The surface this binder covers is a stretch of helices on subunit IIA of a PTS lactose/cellobiose transporter from Coriobacteriales. It mixes hydrophobic side chains and small residues with polar ones, including an aspartate and histidines. The binder is a helical miniprotein of 74 residues. All the structures and binding outcomes that follow come from a model, and none has been measured.

Here is the target: MTQNEAQAISLEIIANAGDAFSNFYQAIHSAREGNFNEADRLVEEGKKALNEAHNAQTRMLTEEAQGKDVPVGIIVAHSQDHLMSAILFECVAKEFILLYREKFQTAENQVVSKEVTS

And here is the starting binder: HSHEEELREEIKELIEEAEELIEELAEKGGNPEIVKALKDIVERVKTKFEKGEESLEFLLVRIRFIIAIIYEFL

Predicted structure:
């Protein structure tokens, strides 16, 4: 593939990894407010964007596996950093969402207990 | 607070700058696939900014990053 083709695919990876990261970030925010249906929706949107980034990366990997040259440069390297960051952040976001779910469940249980005992 | 309003104004200005820089790249004979890919990234940021669907801090990071990339092609 040409340098321009590899750079264009890399920009597609960056675009989709950015969208994935954004959705995971907003999912944490929604969970912090107690909006767990929205948080779950945002995680699913982030996973879809991550899949699109992976599909773009697969196009480059397929060319390389076929013995074709795949040019490597700074933008190609940056695309891999963005993809890996989004993958890691999905894991982090899921942990924060679990934490907020436990926090809201604990607060709900405490309110119910006080009403019963008063 | 006005901090959020300052972020919104900065992001708006950077989106406009990015759009102008991409047009400059196109006018200078930039590769059409690269121009299209850069426009797509900026449009994604602009859409989320206009709809309020993303953290302003993260939108700022995204738009600053793409501007730096555009300069590499100019």
């Amino acid at each position: 593939m040409t340098q321009n083709e590899a750079q264009a695919i890399s920009l597609e990876i960056i675009a989709n990894a950015g969208d994935a990261f954004s959705n995971f970030y907003q999912a944490i925010h929604s969970a912090r407010e107690g909006n767990f249906n929205e948080a779950d929706r945002l995680v699913e949107e982030g996973k879809k964007a991550l899949n699109e980034a992976h599909n773009a990366q697969t196009r480059m990997l397929t060319e390389e596996a076929q013995g074709k040259d795949v040019p490597v440069g700074i933008i190609v390297a940056h695309s891999q950093d963005h993809l890996m960051s989004a993958i890691l952040f999905e894991c982090v976001a899921k942990e924060f969402i679990l934490l907020y779910r436990e926090k809201f469940q604990t607060a709900e249980n405490q309110v119910v207990s006080k009403e019963v005992t008063s | 607070h006005s901090h959020e309003e300052e972020l919104r104004e900065e992001i708006k200005e950077l989106i406009e700058e990015a759009e102008e820089l991409i047009e400059e790249l196109a006018e200078k004979g930039g590769n059409p696939e690269i121009v299209k890919a850069l426009k797509d990234i900026v449009e994604r940021v602009k859409t989320k900014f206009e709809k309020g669907e993303e953290s302003l801090e993260f939108l700022l990071v995204r738009i600053r990053f793409i501007i730096a990339i555009i300069y590499e092609f100019l």

The binder's second helix lays I34, A37, L38 and I41 around the target's L11, while its R44 reaches the target's N16 and D19. From the third helix, F58 meets the target's F21 and S22, R62 forms a salt bridge with D19, F65 lies against I14, H78 and H82, and F73 touches Q7 and I75. Every mutation is in the binder, and each variant is built on the best design so far and compared with it.

We begin with E57->R and R62->L, a pair predicted to be damaging. E57 has no steady contact with the target, whereas R62 lies across the target's G18 and D19. Leucine cannot keep the salt bridge, which is a plausible cause, but the model cannot place this variant with confidence and the two mutations are not separated.

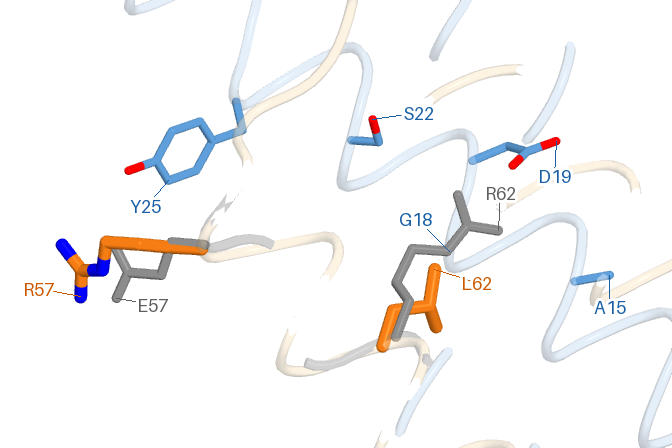
R62->L and E57->R near the target's G18, D19 and S22, laid onto the earlier design's pose, with old side chains gray, new ones orange and target residues blue. In every panel, a dashed line is a polar contact in that particular model; some don't hold up in repeat predictions, and the text doesn't count them.

The calculation disfavors K48->G with R62->K. K48 only grazes the target's D19, S22 and N23, and glycine there may loosen the helix. Lysine at 62 keeps the charge but has less reach and fewer hydrogen-bonding options than arginine. No reliable pose emerges to tell us which matters.

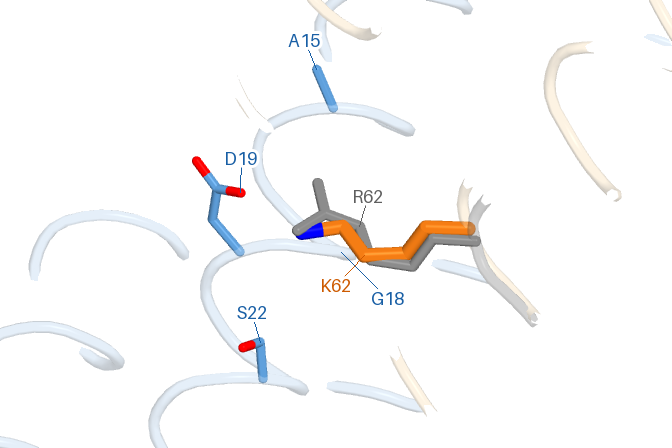
R62->K near the target's G18, D19 and S22, laid onto the earlier design's pose.

On its own, L38->K is predicted to be damaging. The leucine rests against the target's L11. The new pose is uncertain, but putting a charge into that hydrophobic contact is probably costly.

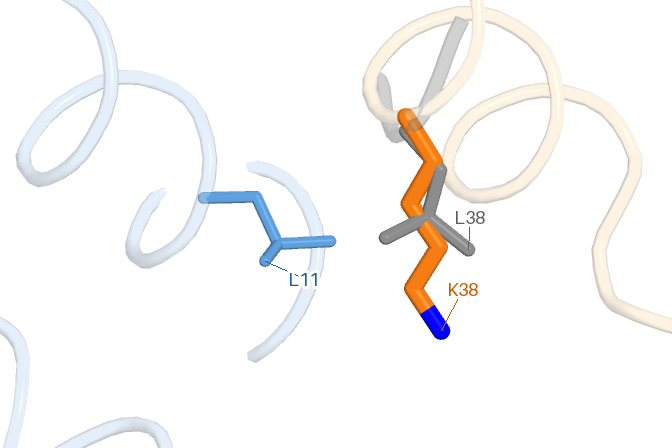
L38->K beside the target's L11, laid onto the earlier design's pose.

I41->V is disfavored by the calculation. Isoleucine spans the target's L11 and A15, and with valine the binder has no dependable placement. Valine is just one methylene smaller, which suggests that this spot needs to be closely filled.

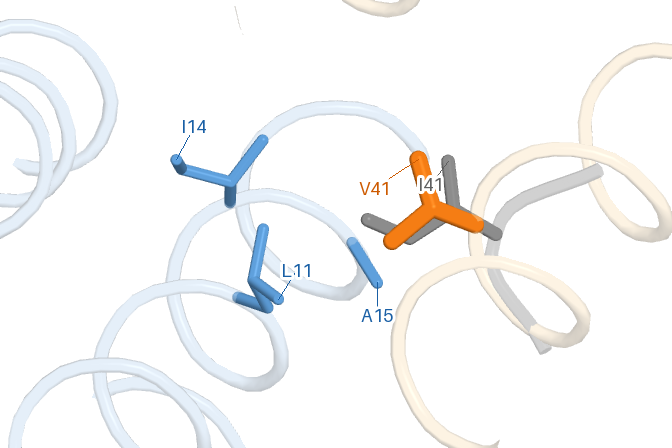
I41->V with the target's L11, I14 and A15.

Combining I41->A with S55->P is predicted to be damaging, and leaves the pose unresolved. Alanine removes more of the side chain that meets the target's L11 and A15. Proline could also reshape the loop where S55 touches the target's Y25, so either mutation may contribute.

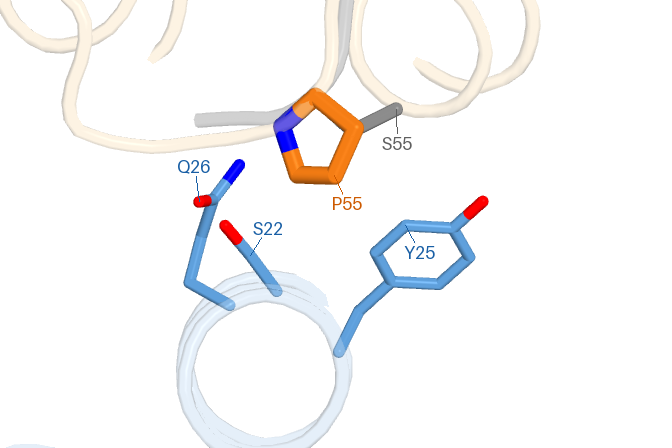
S55->P near the target's S22, Y25 and Q26, laid onto the earlier design's pose.

Next come N31->I and F58->Q, which the calculation disfavors. N31 sits in a loop against the target's N4, and F58 covers the target's F21 and S22. Each new side chain reverses the polarity of its position, and the model finds no convincing arrangement for the result.

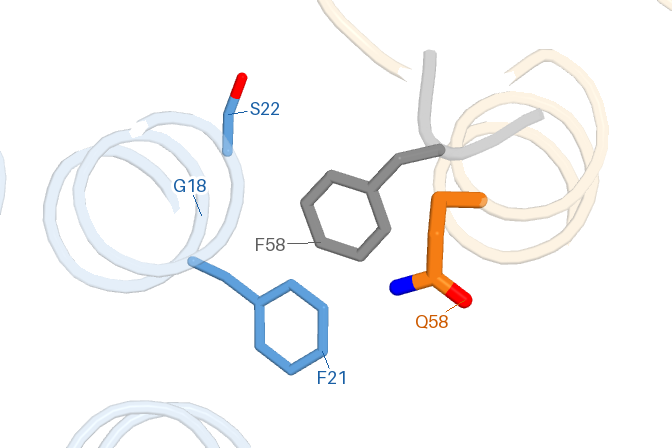
F58->Q with the target's G18, F21 and S22.

I34->T together with F58->Q is predicted to be damaging. I34 nestles among the target's Q7, A8 and L11, so this variant makes both that contact and the one at the target's F21 more polar. Lost hydrophobic burial is a reasonable guess, though there is no trustworthy pose to inspect.

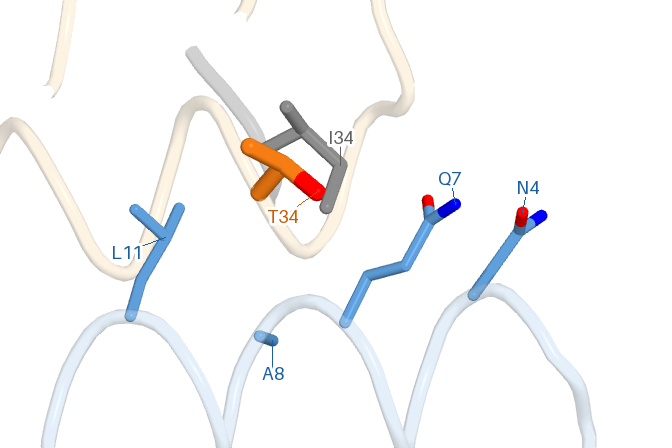
I34->T with the target's N4, Q7, A8 and L11.

The pair F58->V and E72->L is predicted to be tolerated, with no clear gain. Valine keeps the target's F21 and S22 and adds Y25, while leucine settles against the target's I75, which E72 only brushes. The binder's E33 now touches the target's A8, and the hydrogen bond to the target's S22 passes from E54 to R62. An aromatic ring at 58 seems dispensable, but we stay with the starting design.

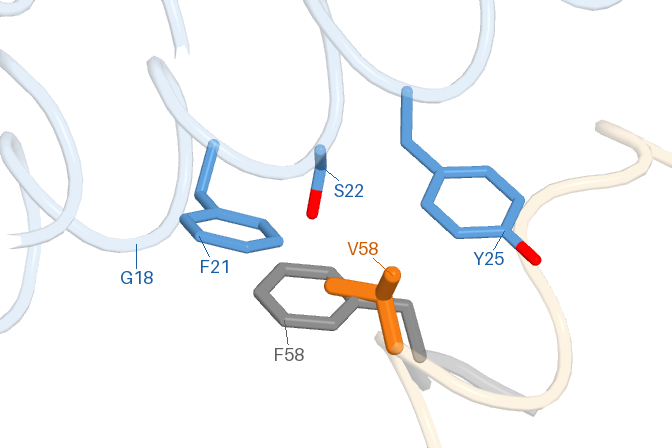
F58->V with the target's G18, F21, S22 and Y25.

With N31->G and R62->K, we have a variant the calculation disfavors. Glycine removes the side chain that meets the target's N4, and lysine again replaces the arginine paired with the target's D19. The binding geometry is uncertain, so we cannot divide the cost between them.

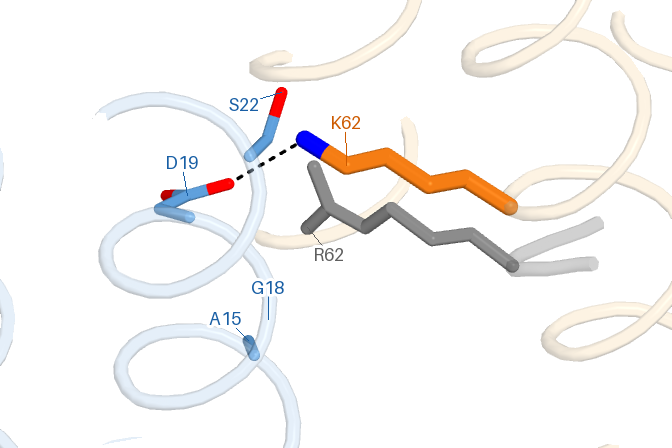
R62->K with the target's A15, G18, D19 and S22.

E54->A with F73->L is predicted to be tolerated, leaving things about level. Alanine cannot make E54's hydrogen bond to the target's S22, and leucine offers less surface than F73 to the target's Q7 and I75. Since the model is unsure where this variant sits, it is weak evidence that either contact can be spared, and neither mutation is kept.

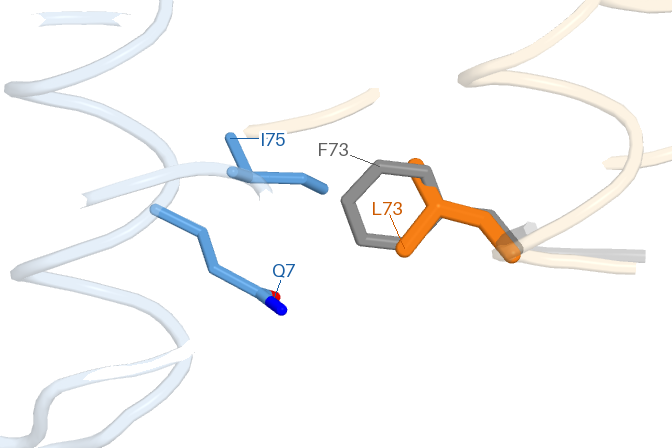
F73->L with the target's Q7 and I75.

The calculation disfavors I41->V combined with K48->S, and settles on no clear pose. Serine shortens a side chain that makes only glancing contact near the target's D19. Valine at 41, facing the target's L11 and A15, is already unfavorable alone and may be explanation enough.

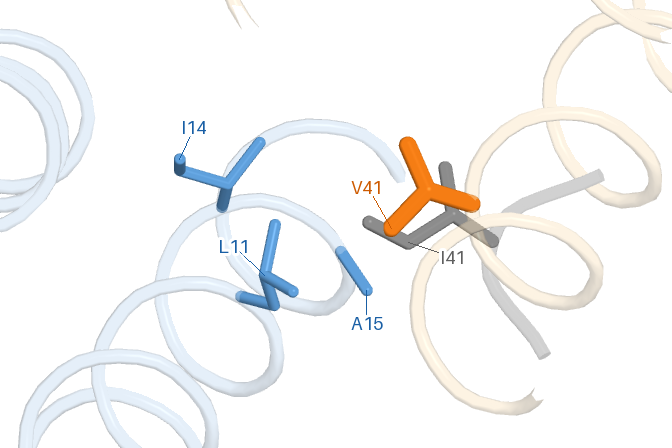
I41->V with the target's L11, I14 and A15.

L7->M is predicted to be tolerated, with essentially no change. This position is in the binder's first helix, and neither residue makes steady contact with the target. The starting design remains the best design so far.

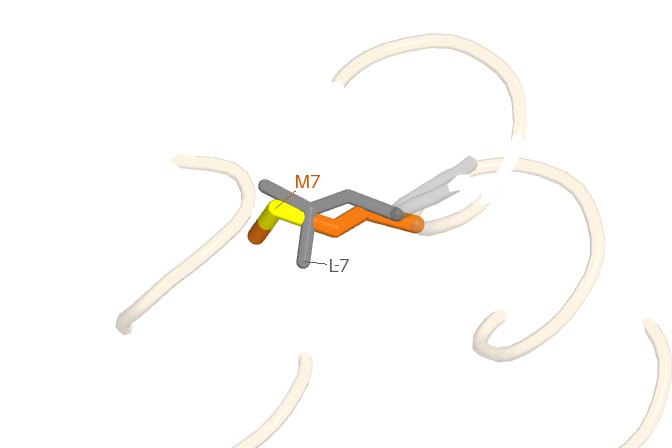
L7->M, with no target residue close enough to be drawn.

Now take R8->K and K48->R, a pair predicted to be advantageous. The binder's position 8 has no steady target contact before or after. At 48, the lysine's glancing contact gives way to an arginine that lies along the target's D19 and S22 and forms a salt bridge with D19. That makes R48 the likelier source of the gain, although it is not tested alone. Both mutations go forward into the new best design so far.

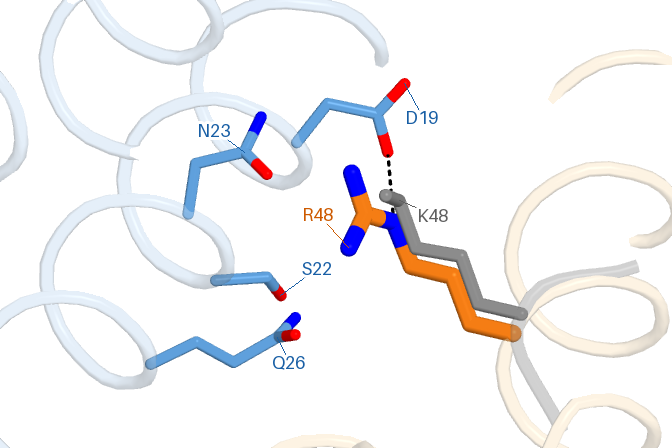
K48->R with the target's D19, S22, N23 and Q26.

On this background, I34->V is disfavored by the calculation. Isoleucine fits among the target's Q7, A8 and L11, and the valine variant cannot be positioned reliably. As at 41, even a small loss of hydrophobic bulk beside L11 appears to matter.

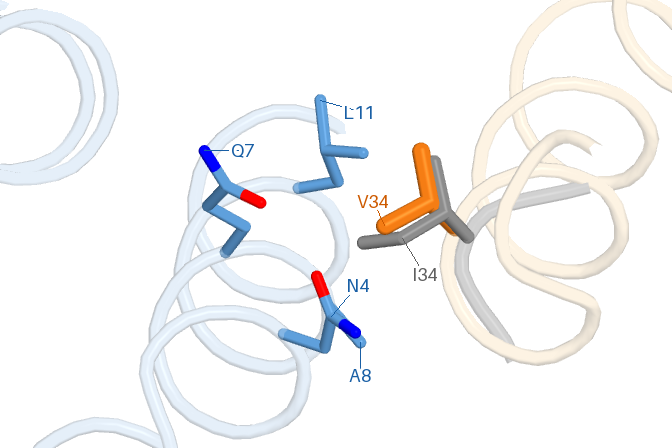
I34->V with the target's N4, Q7, A8 and L11.

I34->V together with R48->K is predicted to be severely damaging. The pose is again uncertain, with both the contact at the target's L11 and the arginine's salt bridge to D19 altered. The drop is larger than for I34->V alone, which supports the idea that position 48 benefits from arginine specifically, beyond its positive charge.

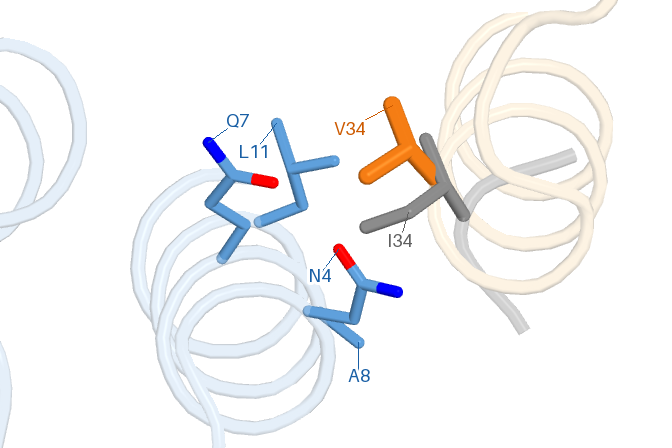
I34->V with the target's N4, Q7, A8 and L11.

The calculation strongly disfavors R62->L with I69->F. In the best design so far, R62 lies over the target's G18, pairs with D19, and hydrogen-bonds to S22 and the backbone of A15. Leucine can make none of those polar interactions. Phenylalanine may also crowd the spot where I69 meets the target's L11, but we have no credible pose in which to check.

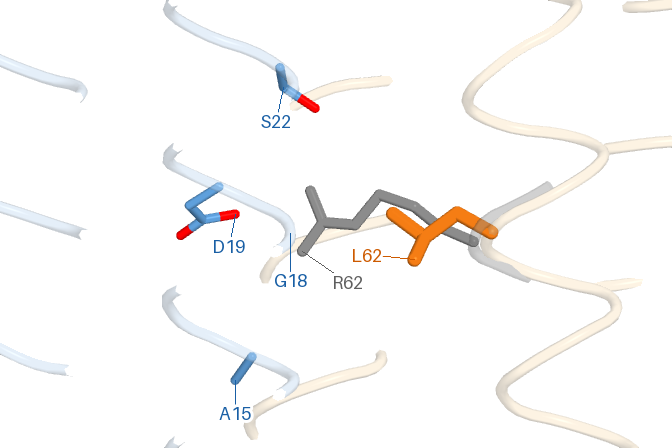
R62->L near the target's A15, G18, D19 and S22, laid onto the earlier design's pose.

The single mutation F58->I is predicted to be advantageous. In this background phenylalanine contacts only the target's F21, while isoleucine reaches F21, S22 and Y25. Nearby, R48 gains a hydrogen bond to the target's N23, and R62 shifts its backbone hydrogen bond from the target's A15 to G18, though I69 loses touch with L11. A compact, branched side chain may let this end of the binder seat better, consistent with the contacts valine makes here. We carry I58 forward.

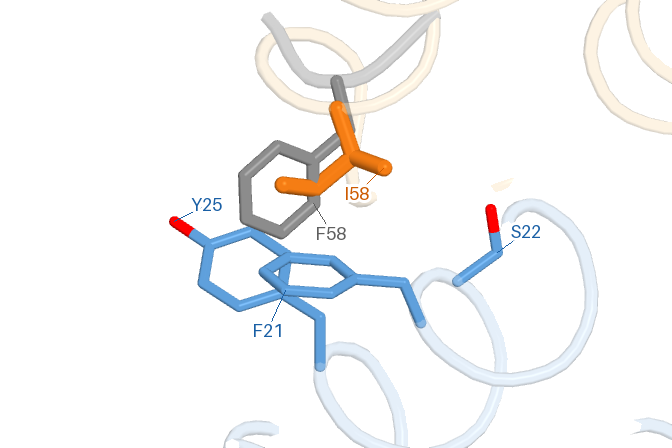
F58->I with the target's F21, S22 and Y25.

E53->D with R62->Q is strongly disfavored by the calculation. E53 is a loop residue that just skims the target's S22 and Q26. Glutamine at 62 can still hydrogen-bond, but it is shorter than arginine and cannot form the salt bridge to the target's D19. That looks like the larger loss, though the mutations come together and the pose is unresolved.

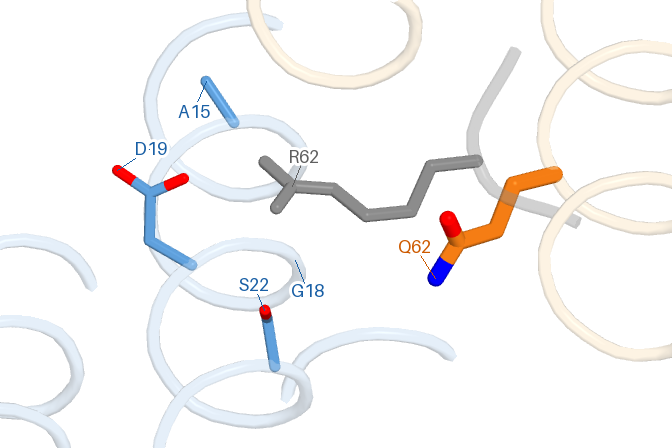
R62->Q with the target's A15, G18, D19 and S22.

A37->G with F65->D is predicted to be highly advantageous. Glycine keeps only a faint version of alanine's contact with the target's L11. Where phenylalanine lies against the target's I14, H78 and H82, aspartate gives up I14 and hydrogen-bonds to both histidines. The binder's I69 also gains contact with H78, while F73 loses a contact with L11. A carboxylate suits histidines that can donate hydrogen bonds, so D65 is an appealing explanation, but its effect cannot be separated from that of G37. Both are kept.

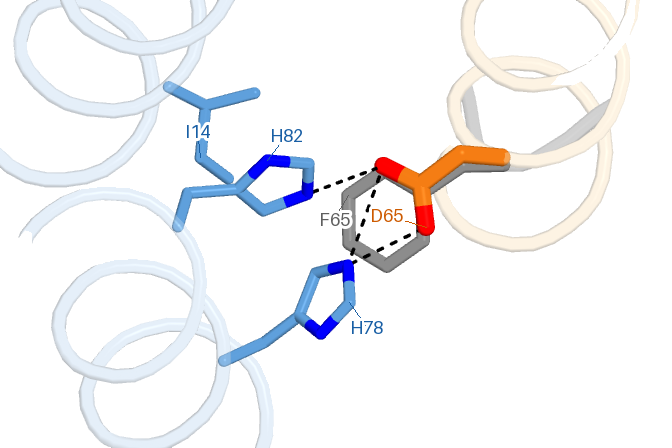
F65->D with the target's I14, H78 and H82.

That gives us the best design overall, carrying R8->K, A37->G, K48->R, F58->I and F65->D. The calculation favors it over the start by a wide margin and is confident of its interface.

Its sequence is: HSHEEELKEEIKELIEEAEELIEELAEKGGNPEIVKGLKDIVERVKTRFEKGEESLEILLVRIRDIIAIIYEFL

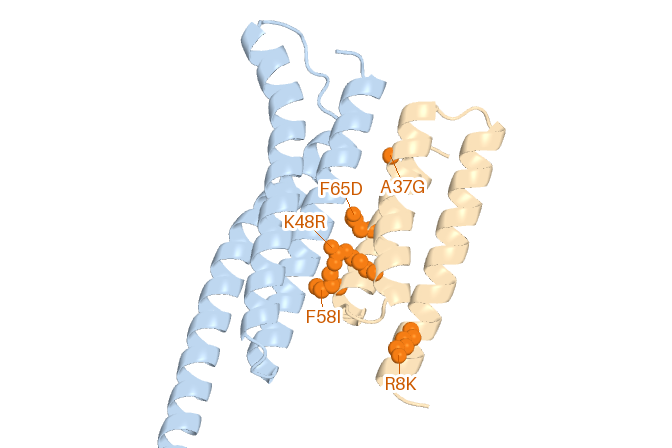
The whole final complex, with the target pale blue, the binder pale orange and the side chains that differ from the start shown as orange spheres.

So what does this target want from a binder? Around the target's L11, the predictions favor full-sized aliphatic side chains: I34, L38 and I41. Avoid trimming either isoleucine to valine or putting lysine at 38, since each is disfavored on its own. The neighboring position 37 can be as small as glycine, at least alongside D65.

At the target's D19, the predictions favor arginines. R44, R48 and R62 all form modelled salt bridges there while hydrogen-bonding to nearby target residues. R48 does better than lysine, and every variant replacing R62 is disfavored, although each carries another mutation too. R44 is never varied.

Against the target's F21 and Y25, the predictions favor a branched hydrophobic residue at 58, with isoleucine preferred to phenylalanine and both glutamine variants disfavored. Facing the target's H78 and H82, they favor the design with a hydrogen-bonding aspartate at 65, supported by I69, while E72 and F73 cover the target's I75. The computed preference is for snug hydrophobic contacts at the target's L11 and F21, and for well-matched polar partners at its aspartate and histidines.